# Variants of a minibinder against HypA/HybF

This site on HypA/HybF, a hydrogenase nickel incorporation protein from Actinomycetota, posed a mixed chemical problem: a binder had to cover nonpolar side chains spread over strands, loops and short helical segments while accommodating the polar groups among them. All structures and effects on binding described here were computed predictions rather than measurements.

Target sequence: MTVPHRDSPGAPAPVDGNALAGPLGEVFAVDVTAAIGRCANCGLTGPVAALRVYDRAPGMVARCPGCDHVVLRLVRTPDAAWLDLTGAVSLHIQLPPAEAT

Starting 76-residue binder: SPAEYFLIIKNLKVPEVKGVGEFSVDLILEERHGGVERILLAKTIEATSKEAFKEAFREFLRRAQEIIRAVEAARQ

Here is the predicted structure of the unmutated complex.
């Protein structure tokens, strides 16, 4: 593979919050790309997709686009994934009304 | 207009040291329909291991889906 990034591989620039979709889906077993969060530091409400996500081996750190405080940390090890939401007042995830599979 | 259902996650606490400490979270299933919000299910989960926490979380989601199906069926 030539470049794993979409279009901004340079210095440690953040990616958007869509990078959290896989890891959060594993934790919550729901689609979280449209989830709405509220920053515990400044109160900004917005989609998880709008968070600025930085790779911080062994995981990711997501920062508020308004105040740059950490909203969410994800830590992955070979055996596990850990999620820290202490920087968020709440996370709201819309569920499907009824799904036949 | 159709009903909308939300999982609300609050007060998530996870141990800073892997395997040491307690996990906890407040989970709420909320229905929004016709401008009215009502709580369909609410539970605080506490666990001392990640495995037990994930199991309890998945059980909440399973129960939430059952409730949503029942509410939707009753609406028809």
């Amino acid at each position: 593979m030539t470049v794993p990034h979409r279009d901004s591989p340079g210095a440690p620039a953040p990616v958007d919050g869509n990078a959290l979709a896989g890891p959060l889906g594993e934790v919550f077993a729901v689609d979280v790309t449209a989830a709405i969060g509220r920053c515990a530091n400044c109160g900004l409400t917005g989609p998880v997709a709008a968070l600025r996500v930085y790779d911080r081996a062994p995981g990711m750190v997501a920062r508020c686009p308004g105040c740059d405080h950490v909203v969410l940390r994800l830590v992955r090890t070979p055996d596990a994934a850990w999620l820290d939401l202490t920087g968020a007042v709440s996370l709201h995830i819309q569920l499907p009304p009824a799904e036949a599979t | 207009s159709p009903a909308e259902y939300f999982l609300i996650i609050k007060n998530l606490k996870v141990p800073e040291v892997k395997g040491v400490g307690e996990f906890s979270v407040d989970l709420i299933l909320e229905e929004r329909h016709g401008g009215v919000e009502r709580i369909l299910l609410a539970k605080t989960i506490e666990a001392t291991s990640k495995e037990a926490f994930k199991e309890a979380f998945r059980e909440f989601l399973r129960r939430a889906q059952e409730i949503i199906r029942a509410v939707e069926a009753a609406r028809q």

Each round made one mutation in the running best, initially the starting binder, and only improvements were carried forward.

1. Binder Ile9, in the first strand, touched target Phe28 and Leu91 and shared a backbone hydrogen bond with the latter. Ile9 to Tyr was predicted to reduce affinity. No reliable pose emerged, so contacts could not explain the loss, although the larger, hydroxyl-bearing ring may have fitted this nonpolar patch poorly.

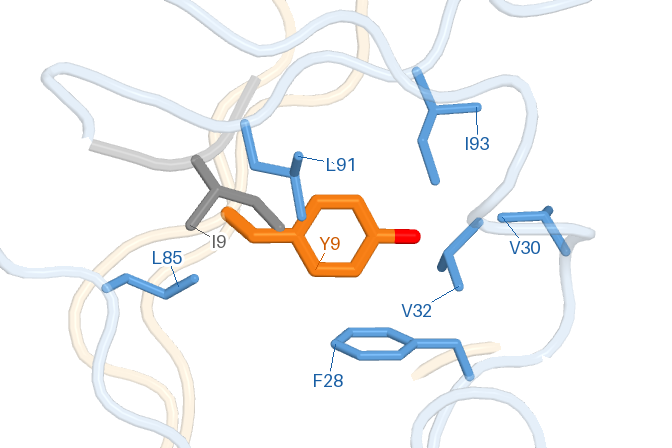
Ile9 to Tyr near target Phe28, Leu91 and Ile93, with the old side chain gray, the new one orange and target residues blue. Throughout, dashed lines are the polar contacts of just the one model drawn; the text goes by what most predictions agree on, which may be fewer bonds.

2. Binder Phe6, on the same strand, rested against target Gln94. Phe6 to Asn likely left modelled complex formation unaffected. Asn only grazed target Ile93, Gln94 and Leu95, while binder Phe57 reached target Ala29. The ring at position 6 appeared dispensable.

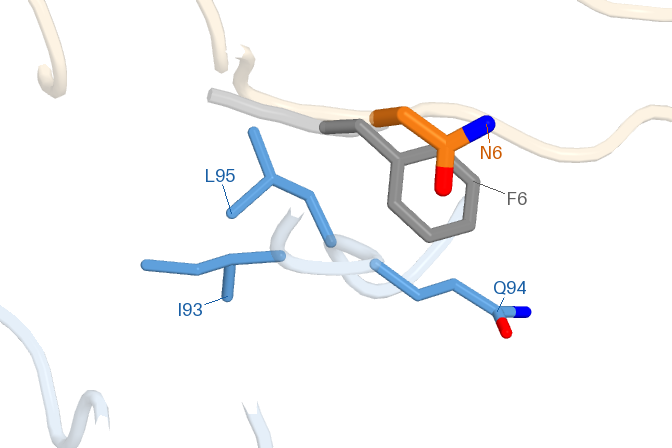
Phe6 to Asn beside target Ile93, Gln94 and Leu95.

3. Leu12 to Val shortened a binder loop residue that lay against target Leu83 and Leu85. The binder's predicted hold was stronger, and this variant became the running best. Val touched target Phe28 and Leu85. Elsewhere, binder Leu7 met target Val30, binder Phe57 met target Ala29, and binder Lys54 hydrogen-bonded to the backbone of target Gly25. The smaller side chain may have let the surrounding surfaces settle closer together.

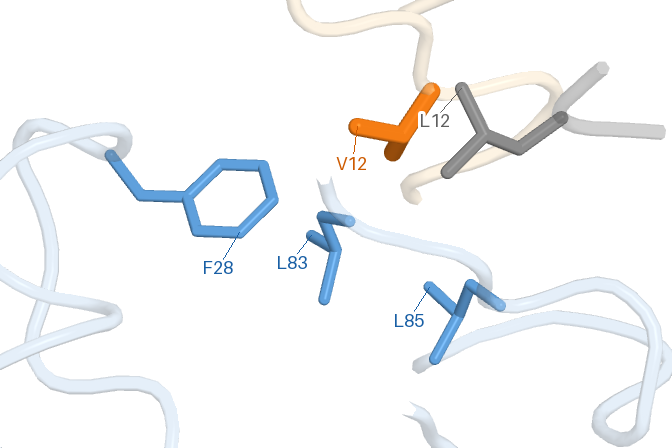
Leu12 to Val among target Phe28, Leu83 and Leu85.

4. Lys54 to His replaced the binder helix residue that bonded to the backbone of target Gly25. The prediction was a worse binder. His instead touched target Val27 and bonded to its backbone, and contacts with target Ala29, Val30 and Trp82 were lost elsewhere. The reach and flexibility of lysine probably suited this position better than a short ring.

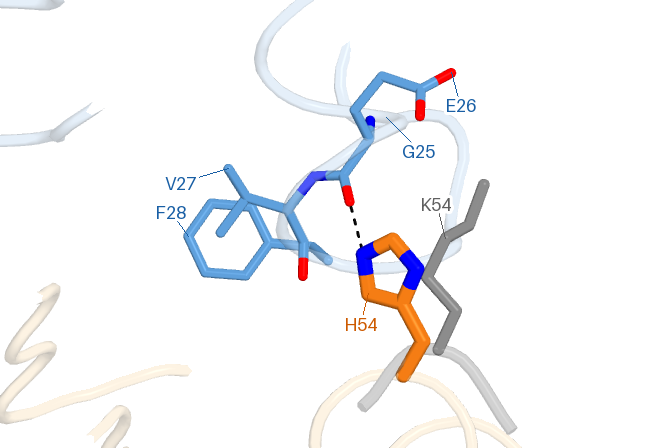
Lys54 to His near target Gly25, Glu26, Val27 and Phe28.

5. Binder Ile68, further along the helix, contacted target Leu95 and Pro97. Ile68 to Trp was computed to reduce affinity greatly. Trp lay against target Leu95, Pro96 and Ala98 and hydrogen-bonded to the Pro96 backbone. The binder shifted, gaining contacts with target Gln94 and Leu95 but losing others with Val30 and Trp82. Accommodating the bulky indole apparently cost more across the interface than it returned locally.

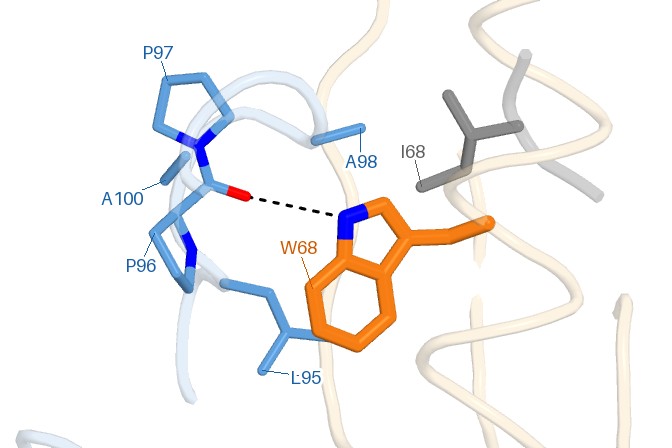
Ile68 to Trp beside target Leu95, Pro96, Pro97 and Ala98.

6. Binder Phe57, also in the helix, covered target Phe28, Ala29 and Val30. Phe57 to Gln was predicted to favor complex formation and joined Val12 in the running best. Gln still touched target Phe28 and Ala29 and hydrogen-bonded to the backbone of Val27 and Ala29. Binder Lys54 gained contact with target Val27 and Phe28, although binder Ile9 lost target Phe28 and binder Leu61 lost target Ala29. The amide, both a donor and an acceptor, probably satisfied backbone groups that a phenyl ring could only cover.

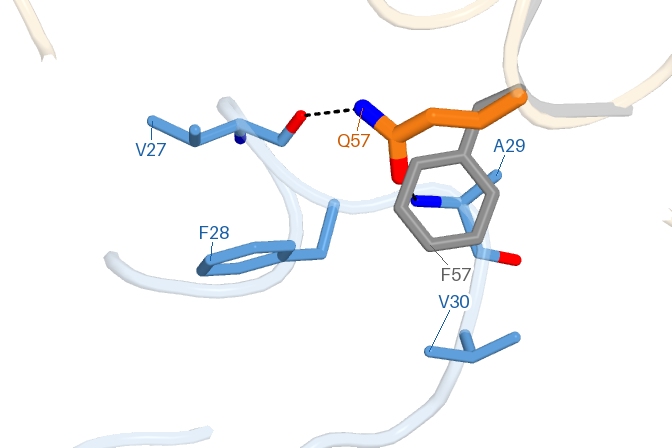
Phe57 to Gln against target Val27, Phe28, Ala29 and Val30.

7. Gln57 to Trp exchanged that binder amide, bonded to target Val27 and Ala29, for an indole. The modelled hold on the target was weaker. Trp covered target Phe28, Ala29 and Val30, as Phe had, without either hydrogen bond. Binder Ile9 gained packing, but a salt bridge from binder Lys50 to target Glu26 disappeared, along with helix contacts to target Val27. Added nonpolar surface seemed a poor substitute for the polar bonds.

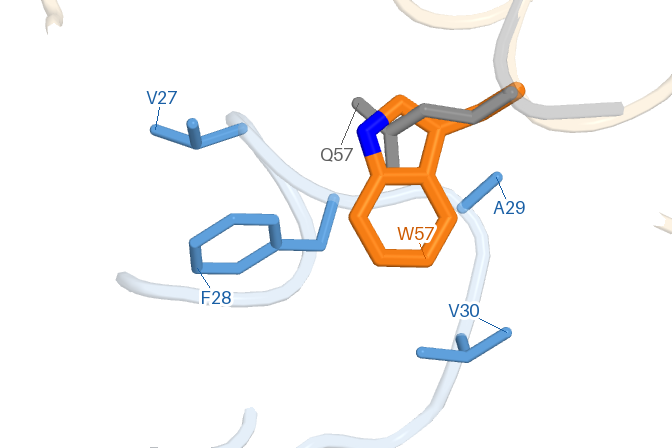
Gln57 to Trp against target Val27, Phe28, Ala29 and Val30.

8. Gln57 to Leu replaced the same backbone-bonding binder residue with a nonpolar one of similar size. The result was a far worse predicted binder. Leu touched only target Phe28, the pose moved, and binder Leu7, Val12 and Val14 lost contact with target Val30, Phe28 and Leu83, respectively. With Phe, Trp and Leu all inferior to Gln, hydrogen bonding seemed to matter more here than size.

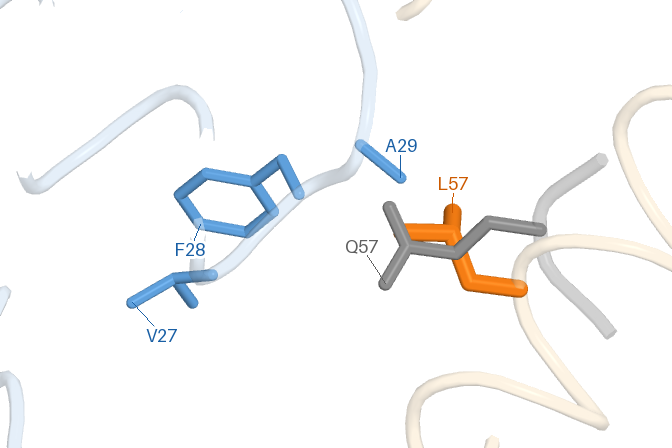
Gln57 to Leu near target Val27, Phe28 and Ala29.

9. Binder Lys18, in a loop, brushed target Pro78, Asp79 and Ala80. Lys18 to Asn was predicted to be affinity-neutral. Asn settled against target Asp79 and Ala80, while binder Arg32 lost its hydrogen bond to target His92. These changes were presumably minor or offsetting.

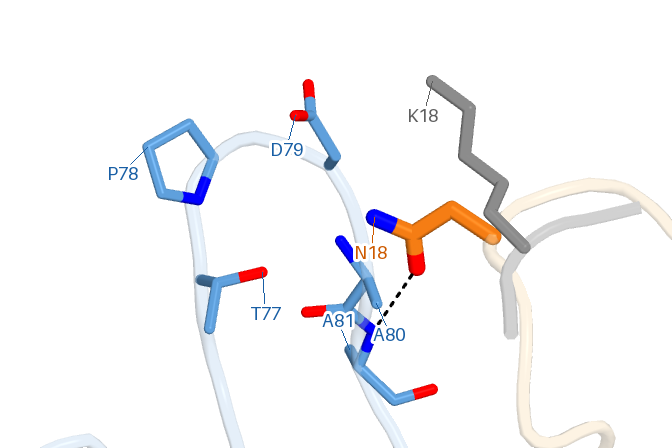
Lys18 to Asn near target Pro78, Asp79 and Ala80.

10. Binder Val17, in the second strand, scarcely reached target Ala80. Val17 to Thr left computed complex formation essentially unaffected. Thr made the same marginal contact, suggesting that its hydroxyl found no partner on the target.

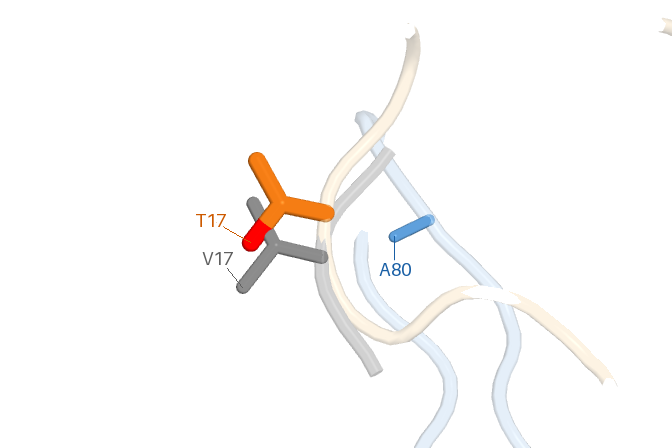
Val17 to Thr beside target Ala80.

11. Pro15 to Glu altered a second-strand binder residue in faint contact with target Ala81 and Trp82. The predicted hold was stronger, and the mutation entered the running best. Glu lay against target Trp82, a contact that binder Glu16 gave up. New backbone hydrogen bonds joined binder Val14 to target Leu83 and binder Glu16 to target Ala81. Proline restricts backbone geometry, so its removal probably let the neighboring residues pair with the target strand.

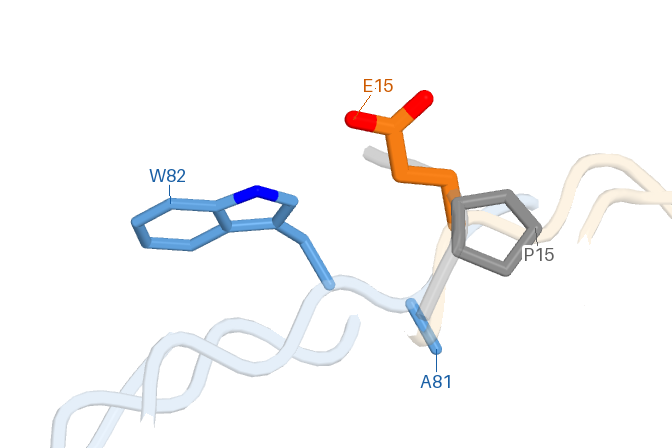
Pro15 to Glu beside target Ala81 and Trp82.

12. Glu15 to Lys reversed the charge of the binder residue now resting on target Trp82. No change in binding was predicted, and Glu was retained. Lys only skimmed target Ala81 and Trp82, which suggested that the preceding gain came from removing proline rather than from charge or packing.

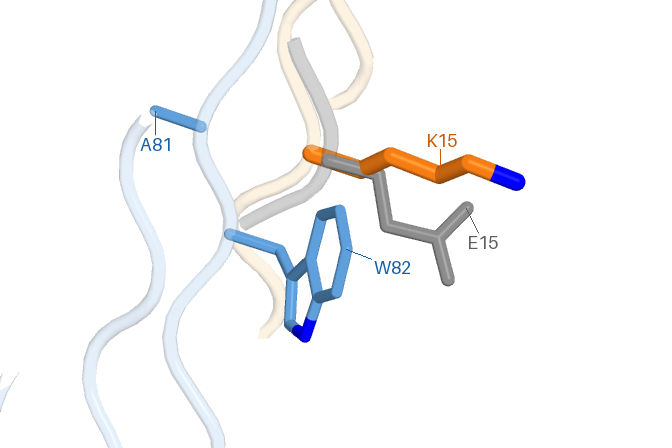
Glu15 to Lys beside target Ala81 and Trp82.

13. Binder Arg32, in the third strand, hydrogen-bonded to target His92. Arg32 to Glu was computed to be an affinity-neutral mutation. Glu made no persistent target contact, so the original bond probably contributed little.

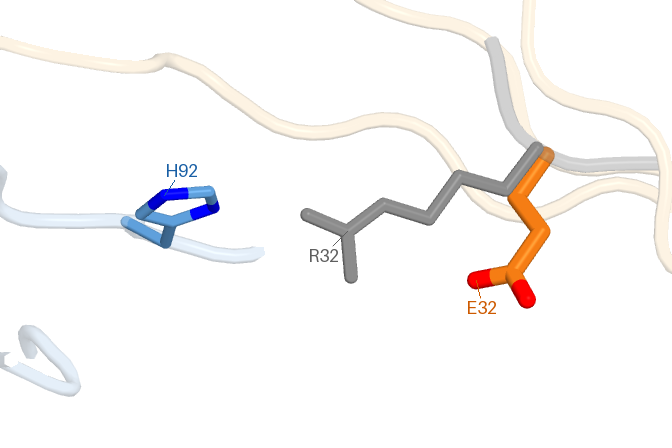
Arg32 to Glu with target His92.

14. Binder Ile8, in the first strand, leaned on target His92. Ile8 to Thr likely made little difference to modelled complex formation. Thr kept the contact and added a hydrogen bond to the same histidine, perhaps only compensating for lost nonpolar surface or displaced water.

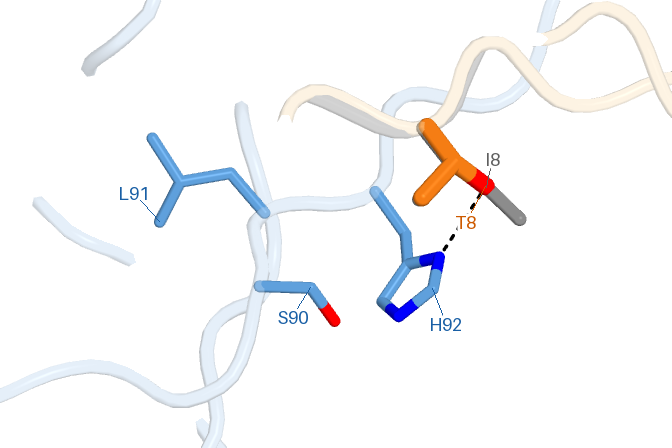
Ile8 to Thr near target Ser90, Leu91 and His92.

15. Val17 to His enlarged a binder residue that now grazed target Asp79 and Ala80. The binder's predicted hold was unchanged. His touched the same pair just as lightly. Taken with the Thr variant, this suggested a position peripheral to the interface.

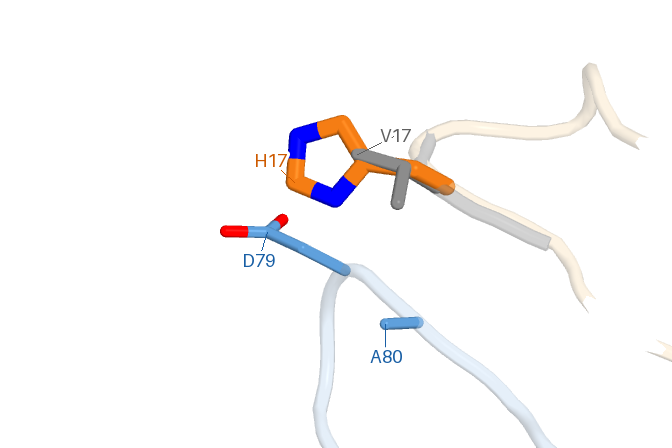
Val17 to His near target Asp79 and Ala80.

16. Lys10 to Gln removed the charge from a first-strand binder residue lying against target Ser90. Predicted binding stayed about the same. Gln preserved the contact, which apparently did not require a positive charge.

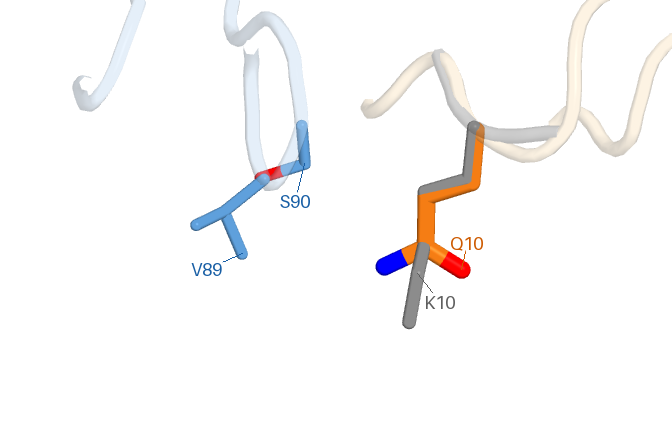
Lys10 to Gln beside target Val89 and Ser90.

17. Ile68 to Lys placed a charge at the binder helix position that contacted target Leu95 and Pro97. The mutation was predicted to be neutral for affinity. Lys kept only target Leu95, which gained contacts with binder Tyr5, Leu29 and Ala64 and lost one with binder Leu7. A flexible chain could presumably be accommodated where the rigid bulk of Trp could not.

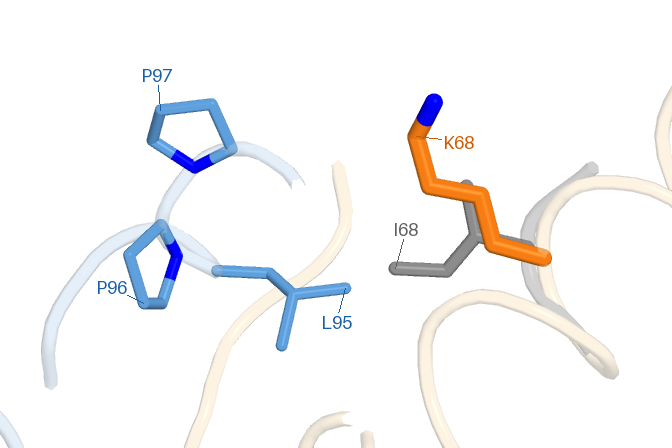
Ile68 to Lys beside target Leu95, Pro96 and Pro97.

The best design overall combined Leu12 to Val, Phe57 to Gln and Pro15 to Glu. It had a confidently modelled interface and was predicted to bind far better than the start.

Final sequence: SPAEYFLIIKNVKVEEVKGVGEFSVDLILEERHGGVERILLAKTIEATSKEAFKEAQREFLRRAQEIIRAVEAARQ

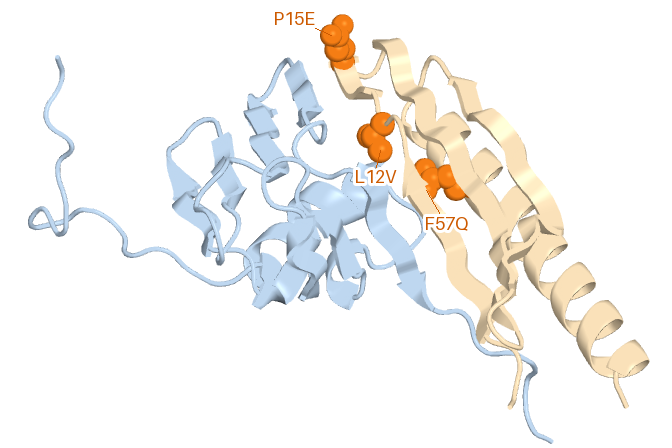
The final complex, with the target pale blue, the binder pale orange and side chains that differ from the start shown as orange spheres.

The predictions favored a binder that paired its backbone with two stretches of the target. Binder Tyr5, Leu7 and Ile9 bonded to target Leu95, Ile93 and Leu91, while binder Val14, Glu16 and Lys18 bonded to target Leu83, Ala81 and Asp79. Aliphatic side chains at binder positions 7, 12 and 14 met the nonpolar surface, with Val preferred to Leu at 12. From the binder helix, the target backbone between Gly25 and Ala29 was best served by polar partners, a long Lys at 54 and a Gln amide at 57.

Binder positions 6, 8, 10, 17, 18 and 32 tolerated the substitutions tried, position 15 accepted either charge, and position 68 accepted Ile or Lys. The predictions argued against proline at 15, His at 54, hydrophobic replacements for Gln57, and the bulky rings of Tyr at 9 and Trp at 68.